# A nanobody against a bacterial sorbitol dehydrogenase

A helix-borne tryptophan stood out in the binding site on this target, a bacterial membrane-bound, FAD-containing D-sorbitol dehydrogenase. Around it lay other aromatic and aliphatic side chains, and the site extended into a lysine-rich tail.

Target: MDINSPELTEYFYDLSVTLTGFSRFHLQGTGQGELYFKTIHEVIGPNILIDLLKLFHEIDEAAKKSDDNLIRTNRLRLEILGSEQLGPIARNIIKLWYVATWYELPKDWREMYGTKTQDRTFIPSSTAYPEGLLWPAIGVNPPGAKSPGYATWSEEPLVGLPKSKKS

Starting nanobody: QVKLQESGGGLVQPGGSLRLSCASSVPFSGLLARGWYRQAPGKQRELVAGILQSGGTKYADSVKGRFTISRDDAKNTVFLQMNSLTTEDTAVYYCNALGFDDIGLDLYWGQGTQVTVSS

A model of the two together, with the target as the first chain:
């Protein structure tokens, strides 16, 4: 599959919807999707990026066939976020969408897999940070935002299931 | 775990100024973003101003030109300078911080500080 295939852009949005909890319509409305795709591609190269996007597409198709969203979230967590190779990239995609920033990958990652160029912490464009998902995600009233607002992962009602900060 | 402490709220007349402070138990280098939100009675919480660890800022339209967010990294503190206050600015002001760990994004909130603009 070629890195310039329009299918990979679709896969990137599908992955991004699941990673961020925001709708495809909202993500497209930021205008930043092509920039973020290009940023990832320039840092890690086409091969690992294609592998990530194809793997998520397979996960997403399996979830659709079973009509079971738990398949999507569980396999994303185990096979992508839990992957030594793919996890750091997926976490960086979350950071790109939420705070408009590419963060330098872990040193061990770079030593094992290599990076192409510009694996340093930077903001890909000065116009990206106003569109960061952080601002609508923190309980802002929907009239000023295009996202679901407080319905993000940060509003989890279960106190007994911690996100590393309970202790 | 990140702990946040606001200070600087109070009663002020219309046209006056206040400066809010928010100290963090961790350096900004360990966070992705800091911000100020406010909630008036009967309204939902709204963004006032935010600052990314990487330097970018964002302001609500209603406060642009009147409010300024800034940071002092040596003190792990962000500030909100509020000028030309009106009664519409009356609210509880919360600072926050966005962290990130192996599980995902974490939001930390201060307890809030009351700002009241009244003659």
């Amino acid at each position: 599959m070629d890195i310039n295939s329009p299918e990979l852009t679709e896969y990137f949005y599908d992955l991004s919807v699941t990673l961020t909890g925001f709708s495809r319509f909202h993500l497209q409305g930021t205008g930043q999707g092509e920039l973020y795709f290009k940023t990832i591609h320039e840092v890690i190269g086409p091969n690992i990026l294609i592998d990530l996007l194809k793997l998520f597409h397979e996960i997403d198709e399996a979830a659709k066939k079973s009509d079971d969203n738990l398949i999507r979230t569980n396999r994303l967590r185990l096979e992508i976020l839990g992957s030594e190779q793919l996890g750091p990239i997926a976490r960086n995609i979350i950071k790109l969408w939420y705070v408009a920033t590419w963060y330098e990958l872990p040193k061990d990652w770079r030593e094992m897999y290599g990076t192409k160029t510009q694996d340093r912490t930077f903001i890909p464009s000065s116009t990206a940070y106003p569109e960061g998902l952080l601002w609508p995600a923190i309980g802002v009233n929907p009239p000023g935002a295009k996202s679901p607002g407080y319905a993000t992962w940060s509003e989890e009602p279960l106190v007994g299931l911690p996100k590393s900060k309970k202790s | 775990q990140v702990k946040l402490q606001e200070s600087g709220g109070g009663l002020v007349q219309p046209g006056g100024s206040l400066r809010l402070s928010c100290a963090s138990s961790v350096p900004f280098s360990g966070l992705l973003a800091r911000g100020w939100y406010r909630q008036a009675p009967g309204k939902q919480r709204e963004l006032v101003a935010g600052i990314l660890q990487s330097g970018g800022t964002k302001y609500a339209d209603s406060v642009k030109g009147r409010f300024t967010i800034s940071r002092d990294d040596a003190k792990n503190t962000v500030f909100l300078q509020m000028n030309s206050l009106t009664t519409e600015d009356t609210a509880v002001y919360y600072c926050n911080a966005l962290g990130f760990d192996d599980i995902g994004l974490d939001l930390y909130w201060g307890q809030g500080t009351q700002v009241t603009v009244s003659s």

All structures and binding changes described here were computed, and none was observed experimentally. Residues are numbered sequentially along each chain, without an antibody numbering scheme.

Initially, the binder's L47, L52 and K58 rested on target W135, while its Y37, L107 and W109 met target I138. In CDR3, F100 lay against the helix carrying target R91, I94 and K95. Each design made substitutions in the reference, the best binder up to that point.

## The helical face and the flanks of CDR3

With L98M and L105R, the binder ended up with weaker predicted binding. Both leucines belonged to CDR3: L98 had contacted target L134, and L105 had lain against target I94, Y98 and W153. The design had no reliable pose. A charged arginine may have suited those hydrophobic neighbors poorly, but its effect could not be separated from the methionine's.

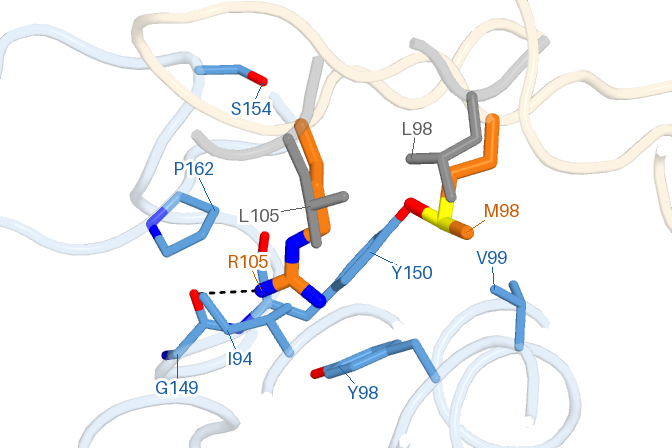
L105R and L98M near target I94, Y98 and P162, with old side chains in gray, new ones in orange and target residues in blue. Only one of the repeated predictions is pictured each time, with dashes for its possible hydrogen bonds; a bond that most other predictions lack is treated as absent in the text.

Predicted affinity following L52A and Y108L turned out lower. L52 in CDR2 had bridged target V99, Y129 and W135, and Y108 in CDR3 had rested on target K165. Both substitutions reduced the side-chain surface available for packing, but the uncertain structure left the cause open.

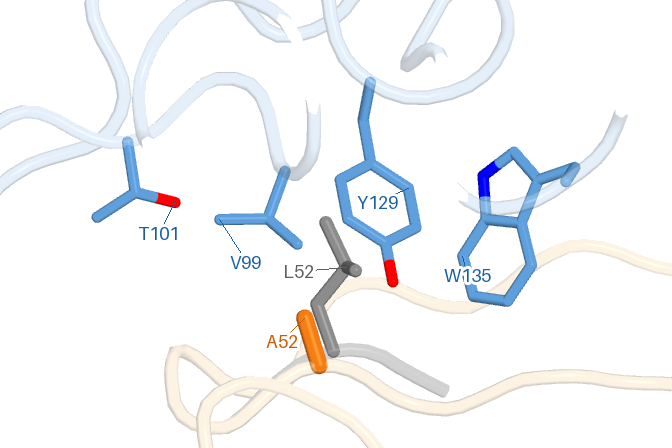
L52A with target V99, T101, Y129 and W135.

G50R, applied to the reference, yielded a far looser binder in the prediction. This CDR2 glycine had only grazed target W135, and no dependable pose emerged with arginine. Having no side chain, glycine probably left room for the tryptophan that a large residue took away.

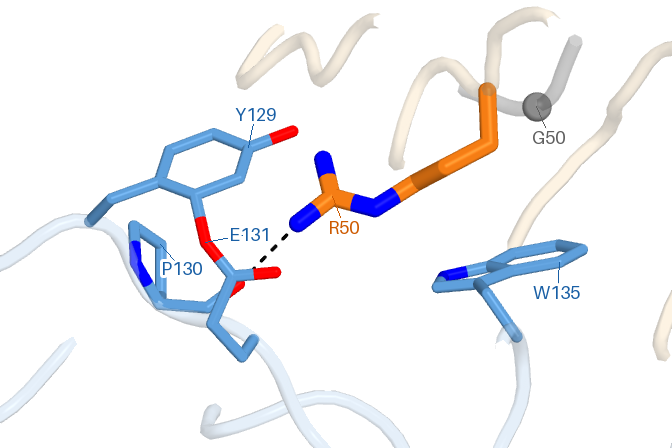
G50R with target Y129, P130, E131 and W135.

As for Q53M with D106W, the binder was expected to bind worse. Q53 in CDR2 had brushed target Y103, and D106 in CDR3 had lain against target K165. The pair replaced polar groups with larger, more hydrophobic ones, though the complex was too uncertain to show which mattered.

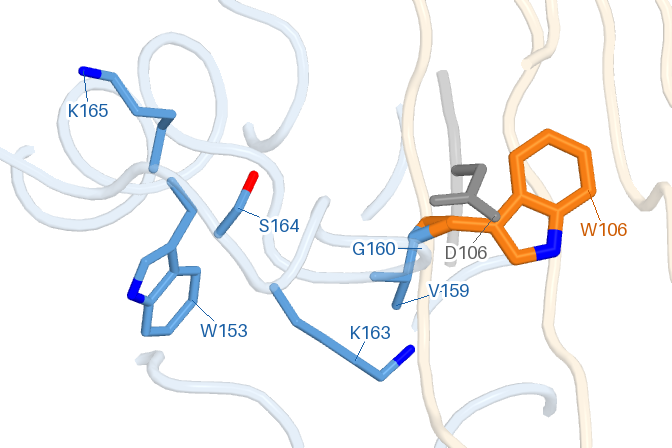
D106W with target W153, K163, S164 and K165.

## CDR2 around W135

Computed affinity fell following Q53P and K58Y. The binder's K58 had contacted target P130 and W135 and hydrogen-bonded to the P130 backbone, whereas tyrosine kept only W135. Proline, like the glutamine, hardly reached target Y103. The pose shifted: binder L32 traded target Y103 for K95 and Y98, and binder S54 lost its hydrogen bond to target T101. The lost polar anchors may have outweighed the new packing.

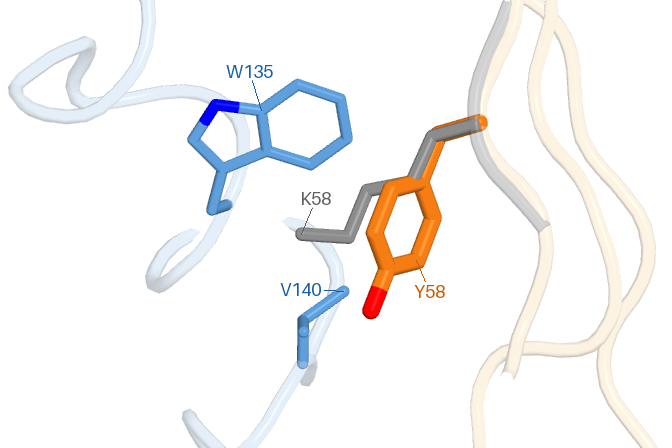
K58Y with target W135 and V140, the old binder laid onto the new pose.

L52S yielded a binder predicted to be about equivalent to the reference. In a shifted pose, serine gave up the leucine's contacts with target V99 and W135 but stayed against Y129 and hydrogen-bonded to it through a backbone group. That bond may have offset the lost packing, so a large hydrophobic residue did not appear essential here. The reference kept its leucine.

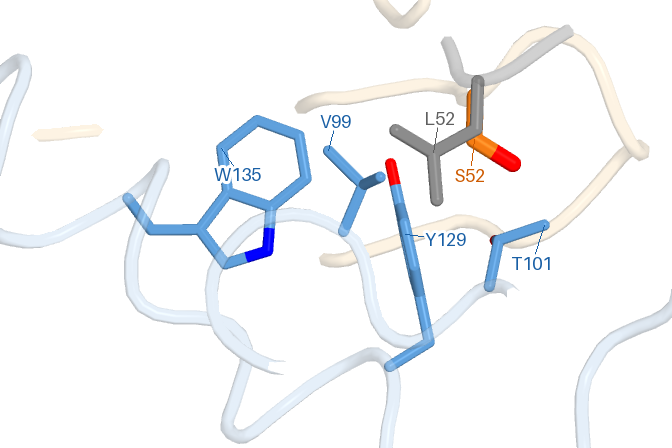
L52S with target V99, T101, Y129 and W135.

With Q53I and G56L, modelled binding ended up weaker. Binder Q53 had been at the margin of target Y103, and G56 at the margin of target I123 and Y129. Branched side chains might have crowded this edge or strained CDR2, but there was no trustworthy pose to check.

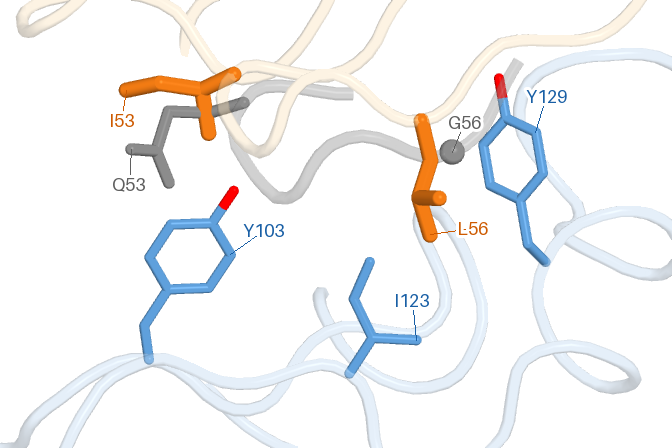
G56L and Q53I with target Y103, I123 and Y129.

## CDR3, the tail and the neighboring CDR2 contacts

Predicted affinity following D102G and D106Y turned out higher, and this design became the reference. Binder position 102 remained only marginally in touch with target R91. Tyrosine at 106 lay against both K163 and K165 of the target, where aspartate had reached only K165, and its ring plausibly suited the lysines' long aliphatic stems.

The pose also moved. Binder Q53 gained a hydrogen bond to target Y103, binder L32 reached target K95, and binder L105 exchanged target W153 for P162. Neither substitution could be credited alone, and the earlier design containing D106W showed that an aromatic ring here was no guarantee.

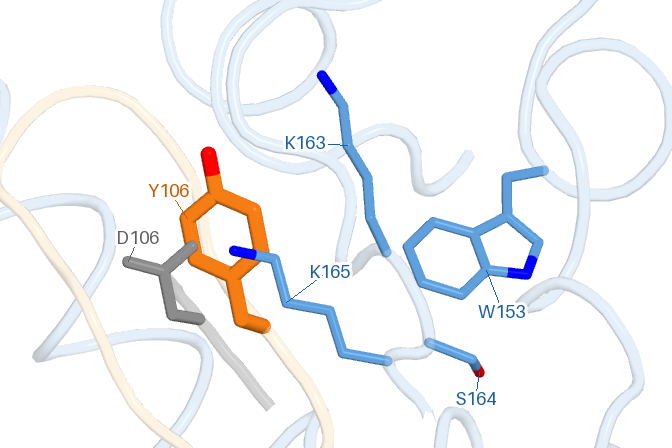
D106Y with target W153, K163, S164 and K165.

S54N and Y108R, applied to this new reference, gave a far looser modelled complex. Asparagine preserved the serine's hydrogen bond to target T101, but arginine abandoned the tyrosine's contact with target K165 and only skimmed E155. As the pose shifted, binder Q53 lost its bond to target Y103, and binder L105 lost its backbone bond to target K163. Positive charge beside the lysine-rich tail was one plausible cause.

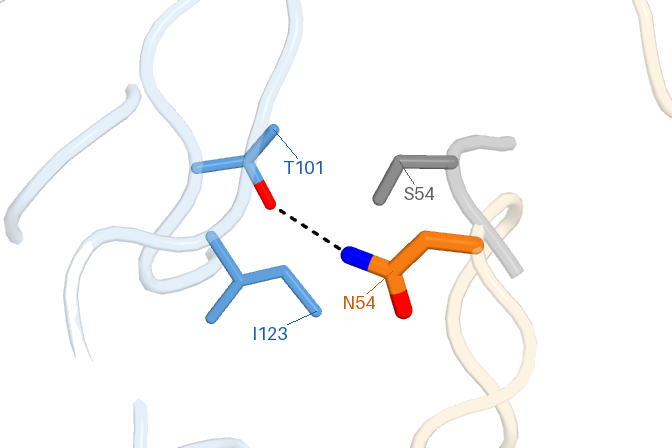
S54N with target T101 and I123.

As for F100L with L105V, predicted binding worsened. Leucine at 100 retained the contacts with target R91 and K95. Valine, however, lost the packing of L105 against target I94, Y98 and P162, along with its backbone bond to K163. Binder L107 also lost its backbone bond to that lysine. The contacts suggested that the shorter, β-branched valine held the tail poorly, although F100L may have contributed.

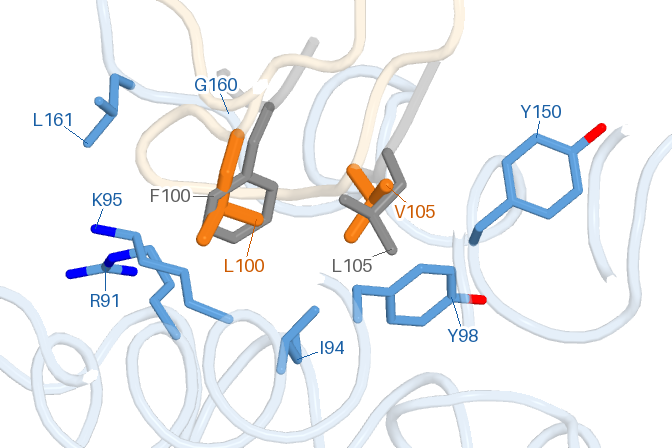
L105V and F100L with target R91, I94, K95 and Y98.

Computed affinity dropped sharply following G50Y and I103V. Binder position 103 made no lasting target contact with either side chain. The new tyrosine contacted target L134 and W135, but the pose shifted, separating binder L52 from target W135 and binder L32 from target V99, and breaking the S54 bond to target T101. As with arginine, bulk at position 50 seemed to cost more than it supplied.

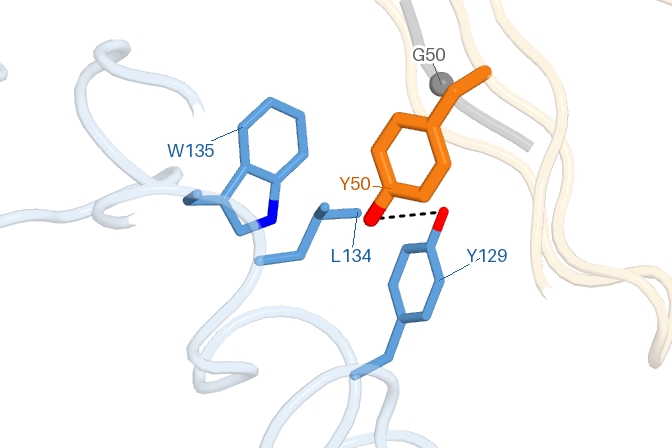
G50Y with target Y129, L134 and W135.

S54R with L105Q yielded a much weaker predicted binder. The small S54 had fitted against target T101 and I123, while L105 had occupied the hydrophobic patch of target I94, Y98 and P162. Crowding at the former and polarity at the latter were both plausible, but no credible pose distinguished them.

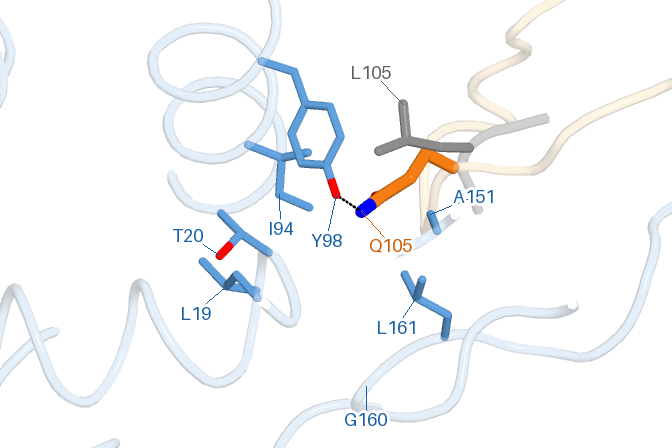
L105Q with target L19, I94, Y98 and L161.

With L107Q, the binder ended up with stronger predicted binding, and the substitution was carried forward. Leucine had contacted target I138 and P162 and made backbone-to-backbone bonds with K163 and K165. Glutamine kept those bonds and, leaving I138, lay along P162, K163 and S164 with an added hydrogen bond to the P162 backbone. Its amide apparently suited the tail's exposed main chain, to which a leucine side chain cannot hydrogen-bond. Binder L52 also gained contact with target L134.

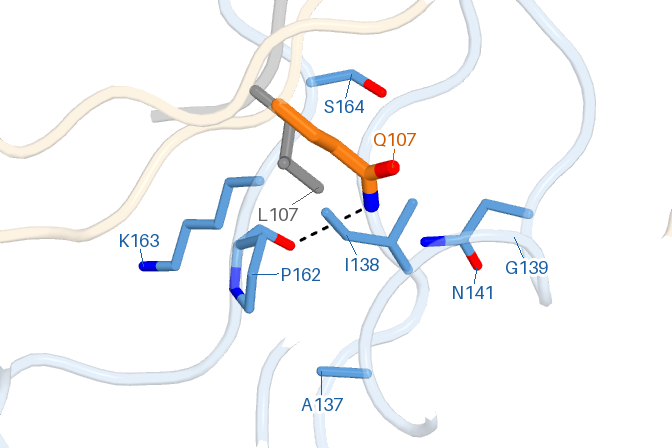
L107Q with target I138, P162, K163 and S164.

## The hydrophobic patch and its rim

Modelled affinity following L52E turned out far lower. The leucine now sat among target V99, L134 and W135, and glutamate gave no convincing pose. Since neutral serine had been tolerated in an earlier reference, the likely difficulty was burying a charge among nonpolar groups.

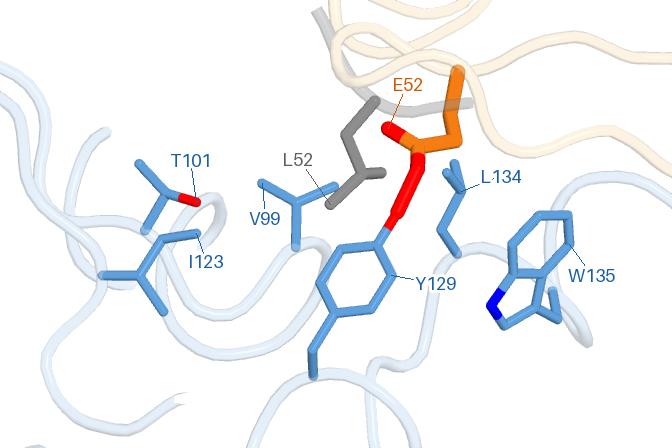
L52E with target V99, Y129, L134 and W135.

G104D yielded a looser binder in the calculation. The CDR3 glycine had scarcely met target V159, whereas aspartate formed a salt bridge with target R77. Meanwhile, binder L52 lost target L134. The ion pair may not have repaid the cost of shedding water or giving up glycine's conformational freedom.

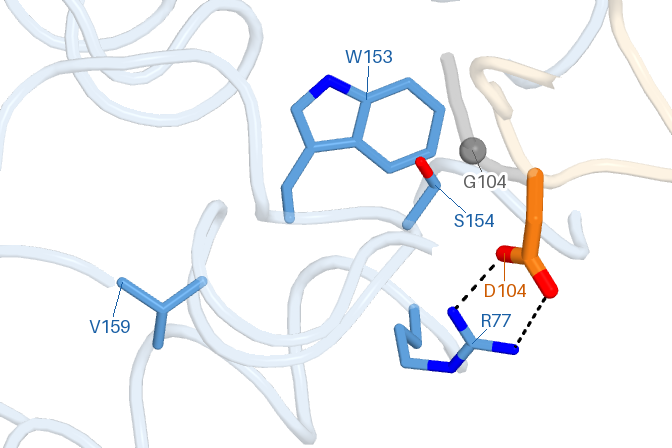
G104D with target R77, W153, S154 and V159.

As for Q53S, the binder was predicted to bind far worse. Serine kept the hydrogen bond to target Y103, and the only contact lost was between binder L52 and target L134. The contacts did not explain so large an effect.

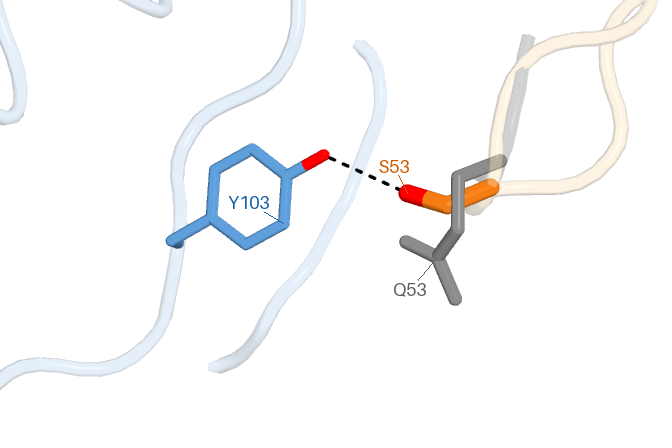
Q53S with target Y103.

## What the target asked of a binder

The best design carried D102G, D106Y and L107Q. It was predicted to bind far better than the starting nanobody, with moderate confidence in the modelled interface.

Final nanobody: QVKLQESGGGLVQPGGSLRLSCASSVPFSGLLARGWYRQAPGKQRELVAGILQSGGTKYADSVKGRFTISRDDAKNTVFLQMNSLTTEDTAVYYCNALGFDGIGLYQYWGQGTQVTVSS

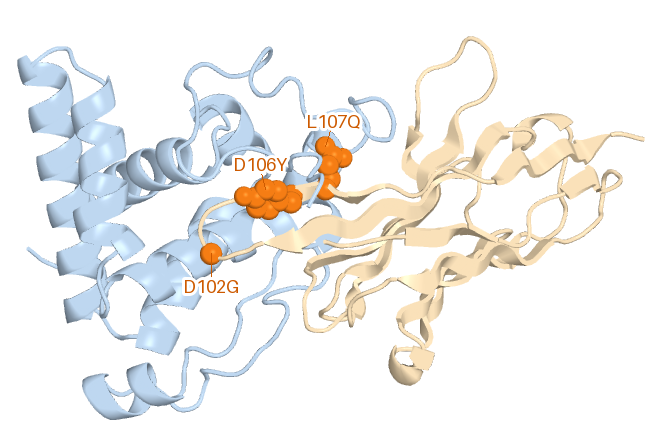
The whole final complex, with the target in pale blue, the binder in pale orange and side chains that differ from the start as orange spheres.

Along the target's tail, the predictions favored binder backbone bonds from positions 105 and 107, glutamine at 107, and tyrosines at 106 and 108 against K165, with Y106 accompanied by G102. Leucine at 105 suited target Y98 and P162, although its replacements were tested only in pairs. Binder F100 covered target R91, I94 and K95, while framework Y37 and W109 covered target I138.

Around target W135, the predictions favored glycine at binder position 50 and an uncharged residue at 52, either leucine or serine. At the rim, they favored retaining binder Q53, S54 and K58, which hydrogen-bonded to target Y103, T101 and the P130 backbone, respectively. They argued against bulk at 50, acidic residues at 52 or 104 and, less directly, arginine at 105 or 108. A new contact was not enough in itself, particularly when existing ones were displaced.